# A minibinder for an AgmX/PglI C-terminal domain

The binder covered a helical face of its target, an AgmX/PglI C-terminal domain-containing protein from a Gemmatimonadaceae bacterium, along with the exposed edge of a neighbouring strand. All structures and outcomes below were computational predictions, with no experimental measurements behind them.

Target sequence: MTPAILLALTLAATHPAPAAQRADSMRTDVEVRATVLRHTTDVQQCYQEEGLRRNPALAGQVELELTILPTGHVDRAAVPNSSLAGPGQKEVTGCIATRARNWRFARGPYAVETVVFPFVFSPEDASRGPTAVSADD

Starting sequence of the 66-residue binder: GYRFLSRSFEEEIRLPDGTVIFVYVDIWEDDDEDDGEIILYRFPVIITETPGQPPIIRITRTRIPQ

The two are predicted to dock like this:
């Protein structure tokens, strides 16, 4: 039998890294996004364990404020603004802030940087497919 | 408890104003060892990057039908 060779060698289309400074100093939007993306599992864990377990409808926006050292270490993490309401809101914001202190960013400018990351939590909209809405109800 | 399983890249959307939207989907497991129930969750993670601003991260969770 002839082996079927399916070669799907796709050069990954890279999104541009327009602000990828080499060594010199400044973390770029690409590097910030990559770092936040890598650490969203902490945020997801907090939202699930502290939030959704107590309140399956918990939703809203959390503004995570980070003070980032030139080394990329997080010096402070806080949630100065949150629209989460009801059970779990305090536990989620506390969990996120606590976890974020361990995040590591790329090296950046010589000065301490303060940034805010808005996280928007939405429970899934119920599928409106065949909403089995029976007329006999 | 909850355990991260995988992440896949779904799409990149570029808007005329320079905004870029990145869509990822994470798969998570809730394995309650007490009663052996295992539930899978789909976690879209949507990152919106607007020039000159930190990214905005949208996080939604959906139960995967068994």
């Amino acid at each position: 039998m002839t082996p079927a060779i399916l070669l799907a060698l796709t050069l990954a289309a890279t999104h541009p890294a327009p602000a990828a400074q080499r060594a010199d100093s400044m973390r770029t939007d690409v590097e910030v996004r990559a770092t936040v993306l890598r650490h969203t599992t902490d945020v997801q864990q907090c939202y699930q364990e502290e939030g959704l377990r107590r309140n399956p409808a918990l939703a809203g926006q959390v503004e995570l404020e980070l003070t980032i050292l030139p080394t990329g270490h997080v010096d402070r993490a806080a949630v100065p603004n949150s629209s989460l309401a009801g059970p779990g809101q305090k536990e989620v914001t506390g969990c996120i802030a606590t976890r974020a202190r361990n995040w590591r960013f790329a090296r950046g400018p010589y000065a301490v940087e303060t940034v805010v990351f808005p996280f928007v939590f939405s429970p899934e909209d119920a599928s409106r497919g065949p909403t089995a809405v029976s007329a006999d109800d | 408890g909850y355990r991260f399983l995988s992440r896949s890249f779904e799409e990149e959307i570029r808007l005329p104003d320079g905004t870029v939207i990145f869509v990822y989907v994470d798969i998570w497991e809730d394995d309650d060892e007490d009663d052996g129930e295992i539930i899978l969750y789909r976690f879209p993670v949507i990152i919106t990057e607007t020039p000159g601003q930190p990214p905005i991260i949208r996080i939604t969770r959906t139960r995967i039908p068994q």

The binder's first three strands lay across the target's helical surface, from D29 to R53, while its fourth paired with the target strand around V120. Each trial mutated the best design so far, called the incumbent, and was compared with it.

## The helical face and its margins

Trial 1 changed R to T at position 7, E to H at position 12 and D to H at position 26. Predicted binding fell sharply. On binder strand 1, R7 had hydrogen-bonded to target T40 and the backbone of L37, while E12 had no steady partner. On strand 2, D26 had bonded to target Q44. The variant could not be docked reliably. Threonine lacks arginine's reach, but the loss could not be assigned to one mutation.

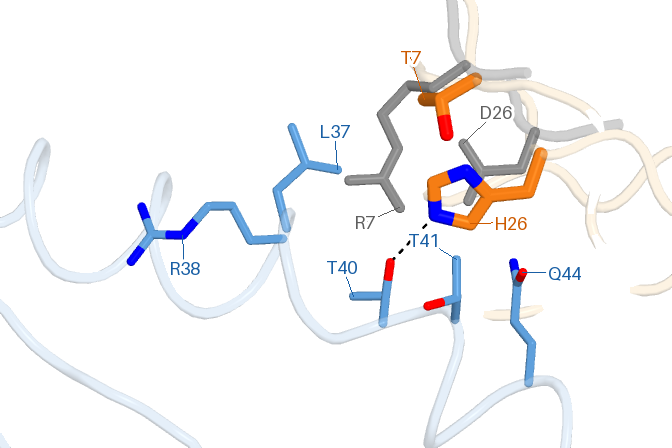
Binder D to H at position 26 and R to T at position 7 are shown near target L37, T40 and Q44, with old side chains gray, new ones orange and target residues blue. Throughout, dashed lines are the polar contacts of just the one model drawn; the text goes by what most predictions agree on, which may be fewer bonds.

In trial 2, T to V at position 62 seemed to favor complex formation in the model. Near the end of binder strand 4, threonine had grazed target E124; valine brushed P123, E124 and D125. Such light contacts explained little, although valine is well suited to strands. This design became the incumbent.

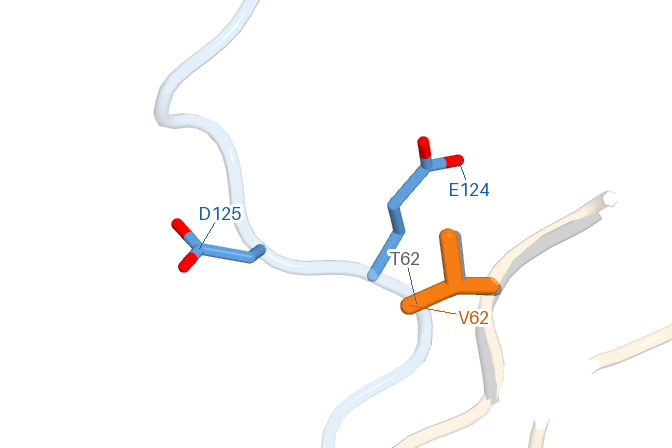
Binder T to V at position 62 is shown beside target E124 and D125.

Trial 3 changed Y to H at position 24, and the prediction was, in a word, worse. The tyrosine, on binder strand 2, had rested against target L37, whereas histidine only skimmed T40. A smaller, more polar ring probably made a poorer cover for the leucine.

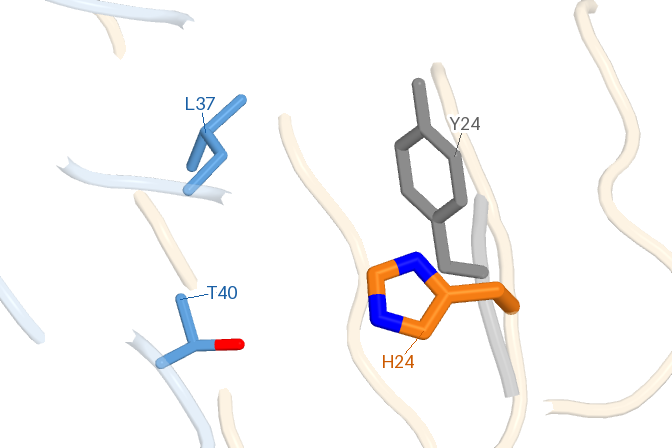
Binder Y to H at position 24 is shown with target L37 and T40.

Trial 4, Y to L at position 2, was a probable impairment to predicted binding. On binder strand 1, tyrosine had lain against target Q48, E49 and R53, with a backbone hydrogen bond to Q45. Leucine touched Q45, Q48 and E49 but lost that bond and the R53 contact. A broad, flat ring may have fitted these long polar side chains better.

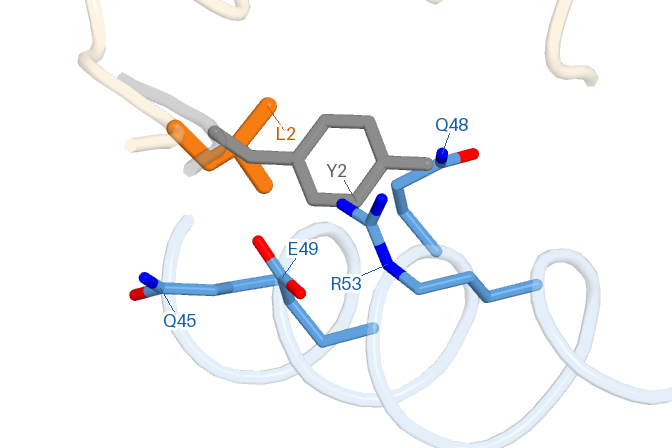
Binder Y to L at position 2 is shown with target Q45, Q48, E49 and R53.

Carrying Y to F at position 41 and V to K at position 45, the binder of trial 5 was predicted to interact far more weakly than the incumbent. Both residues sat on strand 3, Y41 just reaching target Q48 and V45 just reaching L37 and Q44. No dependable complex emerged. Lysine may have brought a charge into a confined space, although it was not tested alone.

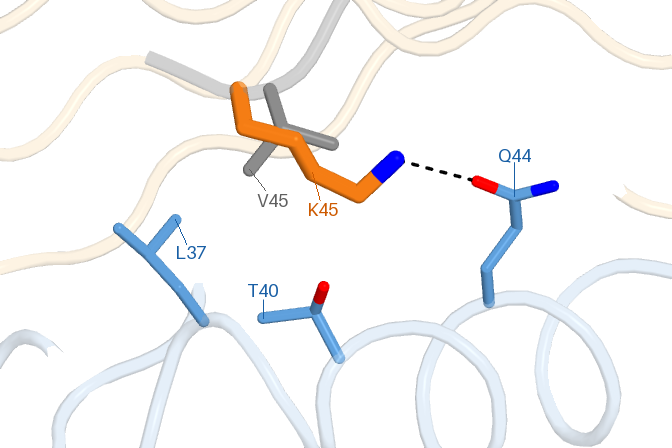
Binder V to K at position 45 is shown near target L37, T40 and Q44.

Trial 6 changed R to Q at position 7, D to H at position 26 and L to I at position 40. Predicted affinity stood far below the incumbent's. Binder H26 still hydrogen-bonded to target Q44, and position 40, on strand 3, had no steady partner before or after. Glutamine, however, kept none of arginine's contacts with target L37 and T40, making position 7 the leading suspect.

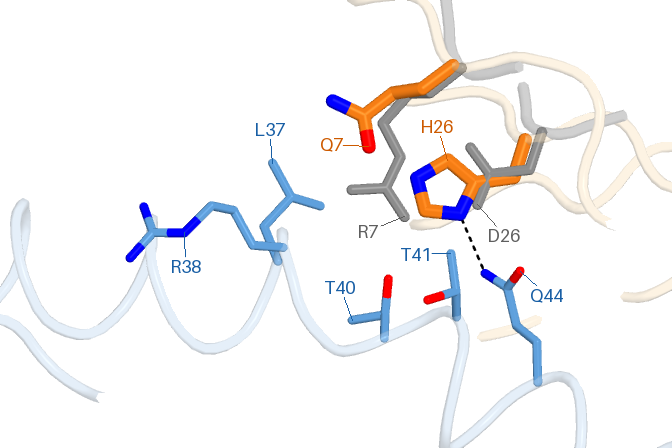
Binder R to Q at position 7 and D to H at position 26 are shown near target L37, T40 and Q44.

## The strand pairing and the helix beside it

Trial 7 changed I to D at position 56, I to L at position 57 and I to M at position 59. Computed binding dropped steeply. All lay on binder strand 4: I56 had touched target P118, I57 had met V36 and F119, and I59 had nestled among V43, Q44, F119 and F121. The backbones of I57 and I59 had also paired with the target strand. The variant's placement was uncertain, perhaps because isoleucine, branched close to the backbone, supports a strand better than these replacements.

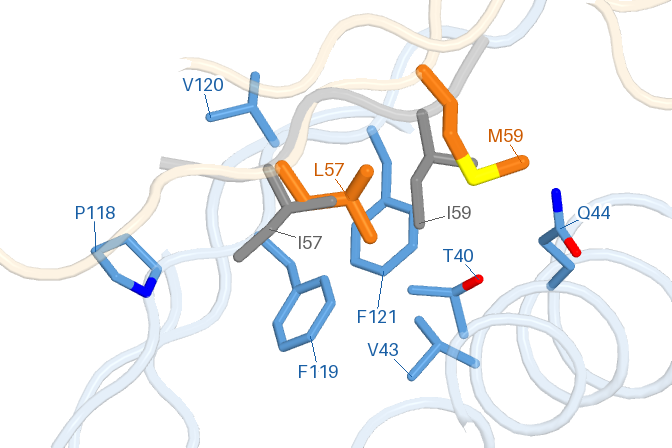
Binder I to M at position 59 and I to L at position 57 are shown near target V43, F119 and F121, with the variant laid onto the earlier design's pose.

In trial 8, I to Y at position 59 seemed to disfavor the modelled complex strongly. No reliable binding mode was found. Tyrosine was probably too bulky for the space that isoleucine had filled between target V43 and F121, and may have disturbed the backbone bonds to V120 and S122.

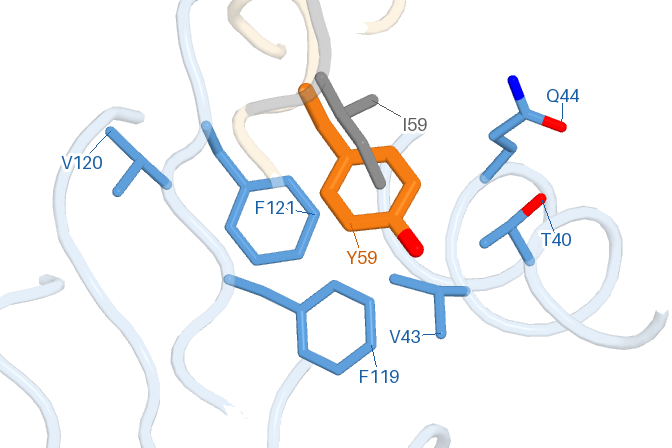
Binder I to Y at position 59 is shown near target V43, Q44, F119 and F121, with the variant laid onto the earlier design's pose.

Trial 9 changed W to Y at position 28, and the prediction was much worse. On binder strand 2, tryptophan had spread over target T41, Q44 and Q45 and hydrogen-bonded to Q44. The variant had no trustworthy placement, suggesting that tyrosine could not reproduce the indole's breadth and bonding geometry.

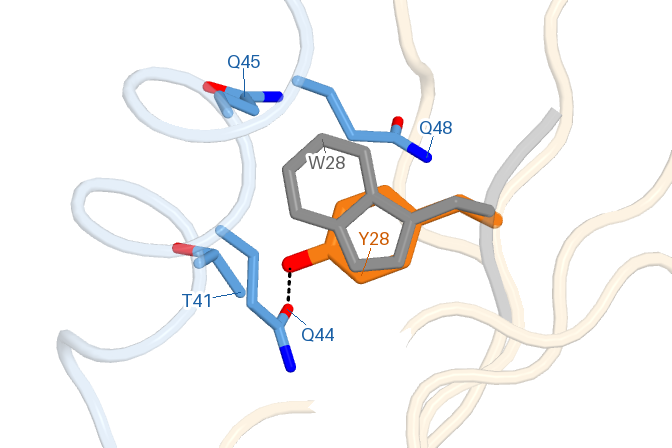
Binder W to Y at position 28 is shown with target T41, Q44, Q45 and Q48.

Trial 10, Y to H at position 2 with R to H at position 61, was predicted to be a severe impairment. Binder R61, on strand 4, had hydrogen-bonded to target Q48 and leaned on L52, while Y2 had also met Q48. The model could not settle on a complex. Histidine is shorter than either residue, so both approaches to Q48 may have suffered.

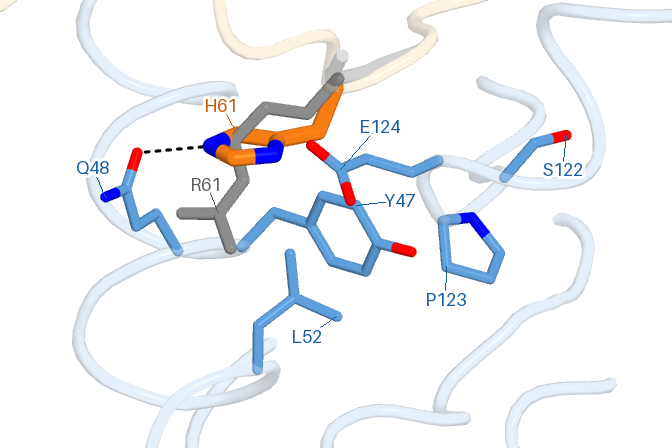
Binder R to H at position 61 is shown near target Q48, L52 and S122.

With Y to T at position 24 and D to S at position 32, the binder of trial 11 formed a far weaker predicted interaction. Threonine hardly reached target L37, although binder F22 now touched it. On strand 2, D32 had lacked a steady partner, and serine only grazed target R53. As in trial 3, reduced cover of L37 was a plausible cause.

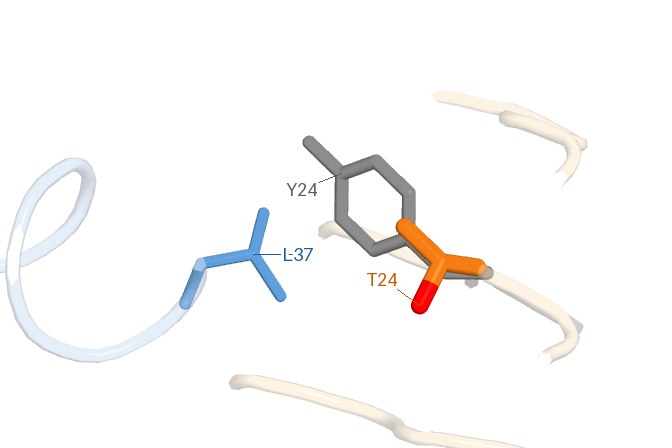
Binder Y to T at position 24 is shown beside target L37.

Trial 12 changed I to L at position 57 and T to N at position 60. Predicted affinity stood well below the incumbent's. Leucine kept the backbone pairing and the contact with target F119, but exchanged V36 for F117. On the same strand, threonine had rested on target S122 and E124, whereas asparagine only skimmed S122. Both mutations removed branching near the backbone, and either might have loosened the fit.

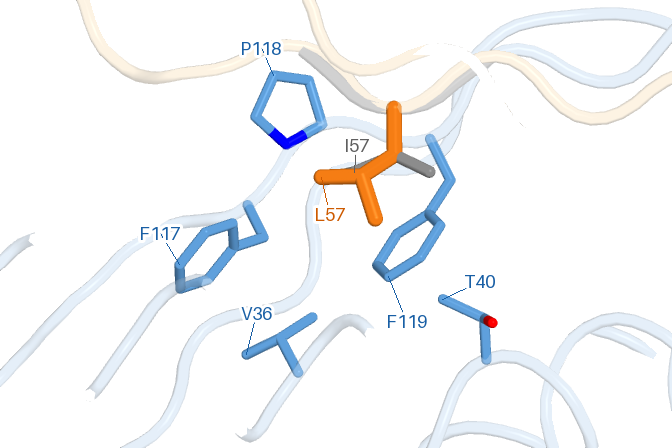
Binder I to L at position 57 is shown with target V36, F117 and F119.

Trial 13 changed Y to Q at position 2, R to F at position 7 and R to Y at position 61. Predicted binding went far down, and the docking was unreliable. Phenylalanine could not supply the side-chain hydrogen bonds of binder R7, and both other mutations altered partners of target Q48. Their separate effects remained unknown.

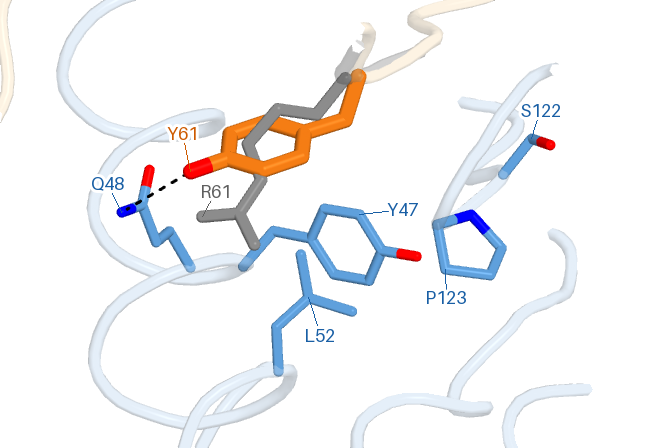
Binder R to Y at position 61 is shown near target Y47, Q48 and L52.

In trial 14, I to L at position 59 seemed to leave the computed complex about as favorable as before. Leucine lost target F119 but retained V43, Q44, F121 and the backbone pairing. The site apparently tolerated another aliphatic residue of the same size. The incumbent kept its isoleucine.

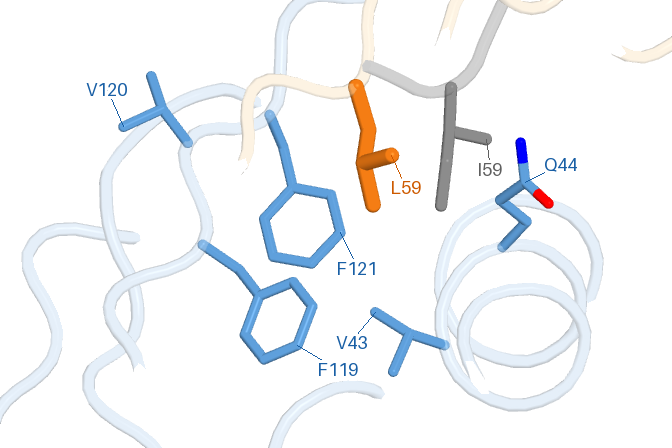
Binder I to L at position 59 is shown with target V43, Q44, F119 and F121.

## The polar rim and neighbouring strands

Trial 15 changed Y to F at position 2 and E to D at position 49, and the prediction was better. Phenylalanine kept the backbone bond to target Q45 and lay against Q45, Q48 and E49, though no longer R53. On binder strand 3, aspartate preserved glutamate's salt bridge to target R33, despite the like charge of target D29 nearby. Binder D30 also gained a salt bridge to R53, but this had appeared in unimproved variants too. Neither mutation could be credited alone, and both entered the incumbent.

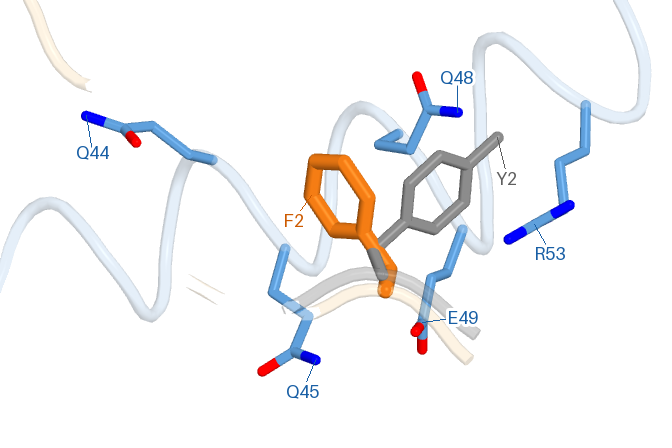
Binder Y to F at position 2 is shown with target Q45, Q48, E49 and R53.

Trial 16, F to M at position 43, was a probable wash for predicted binding. On binder strand 3, methionine rested against target Q44 as phenylalanine had, and added a backbone hydrogen bond to it. A ring seemed dispensable here, but the incumbent was retained.

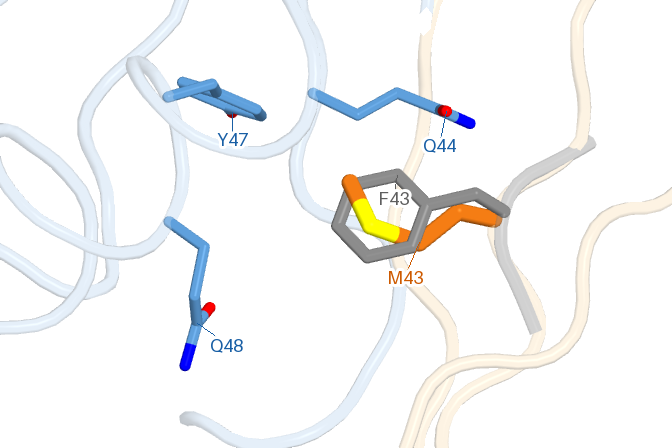
Binder F to M at position 43 is shown near target Q44, Y47 and Q48.

Carrying P to Y at position 44, D to E at position 49 and I to V at position 56, the binder of trial 17 formed a stronger predicted interaction than the incumbent. Position 44, on strand 3, had no steady target contact in either form. The restored glutamate kept the bridge to target R33, and valine still touched P118. Elsewhere, binder V45 gained target T40 and I57 gained F117, while a few other contacts lapsed. Removing a proline may have regularized the strand, but that change was not isolated. All three mutations were carried forward.

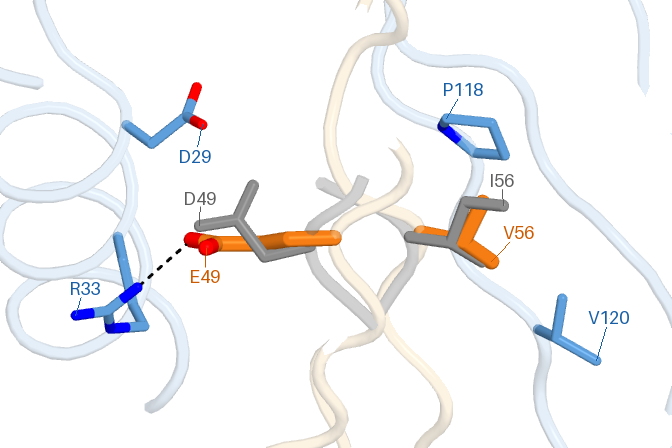
Binder D to E at position 49 and I to V at position 56 are shown with target D29, R33 and P118.

Trial 18 changed F to R at position 2, I to L at position 59 and R to A at position 61. Predicted affinity stood far below the incumbent's. Binder R2 bonded to target Q48 and E49 but abandoned Q45, and A61 lost Q48 and L52. Leucine again gave up target F119. Since it had been neutral in trial 14, positions 2 and 61 were the likelier causes.

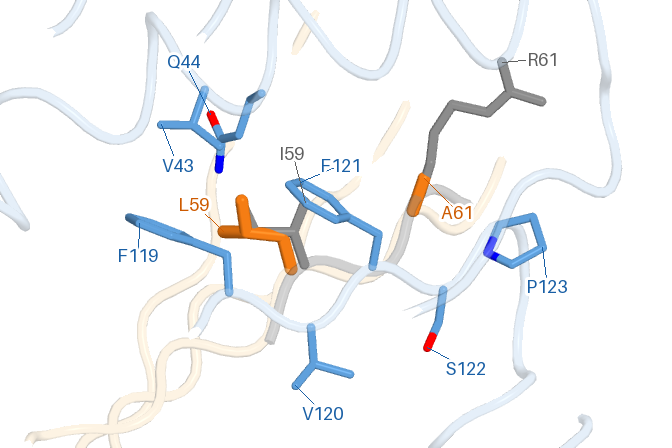
Binder I to L at position 59 and R to A at position 61 are shown near target V43, F121 and S122.

Trial 19 changed E to R at position 49 and T to V at position 60. Predicted binding went down. The salt bridge to target R33 gave way to neighbouring positive charges, the likeliest explanation. Binder position 60, already only lightly engaged with target S122 and E124, now brushed S122 alone.

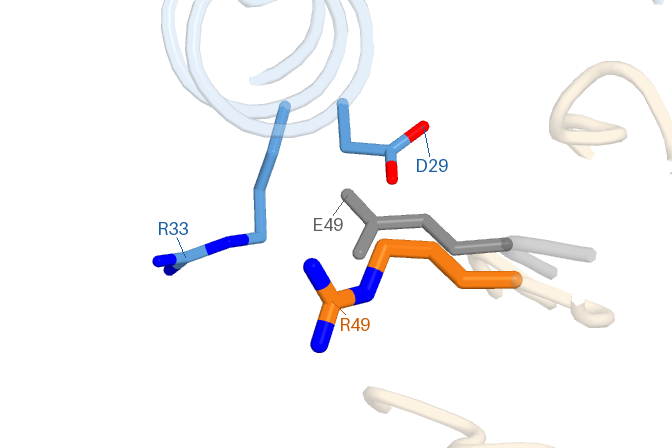
Binder E to R at position 49 is shown with target D29 and R33.

## The whole interface

The best design was that of trial 17, with a confidently modelled interface and far better predicted binding than the start. It carried Y to F at position 2, P to Y at position 44, I to V at position 56 and T to V at position 62.

Final sequence: GFRFLSRSFEEEIRLPDGTVIFVYVDIWEDDDEDDGEIILYRFYVIITETPGQPPVIRITRVRIPQ

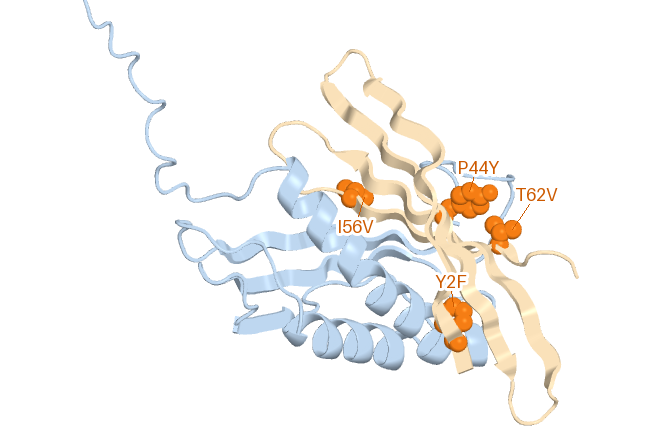
The whole final complex is shown with the target pale blue, the binder pale orange and side chains that differ from the start as orange spheres.

Along the target's strand edge, the predictions favored backbone pairing supported by branched hydrophobic binder residues: isoleucine at 57, isoleucine or leucine at 59, and valine at 62. Across the helix, they favored tryptophan at binder position 28 over target T41, Q44 and Q45, tyrosine at 24 over L37, and phenylalanine or tyrosine at 2 beside Q48. Binder position 43 accepted phenylalanine or methionine.

On evidence from combined mutations, the predictions also favored binder arginines at 7 and 61, reaching the target's L37 backbone and Q48 respectively, and an acid at 49 facing R33. They weighed against a bulky ring at 59, smaller side chains at 24 or 28 and, less certainly, positive charges at binder positions 45 and 49.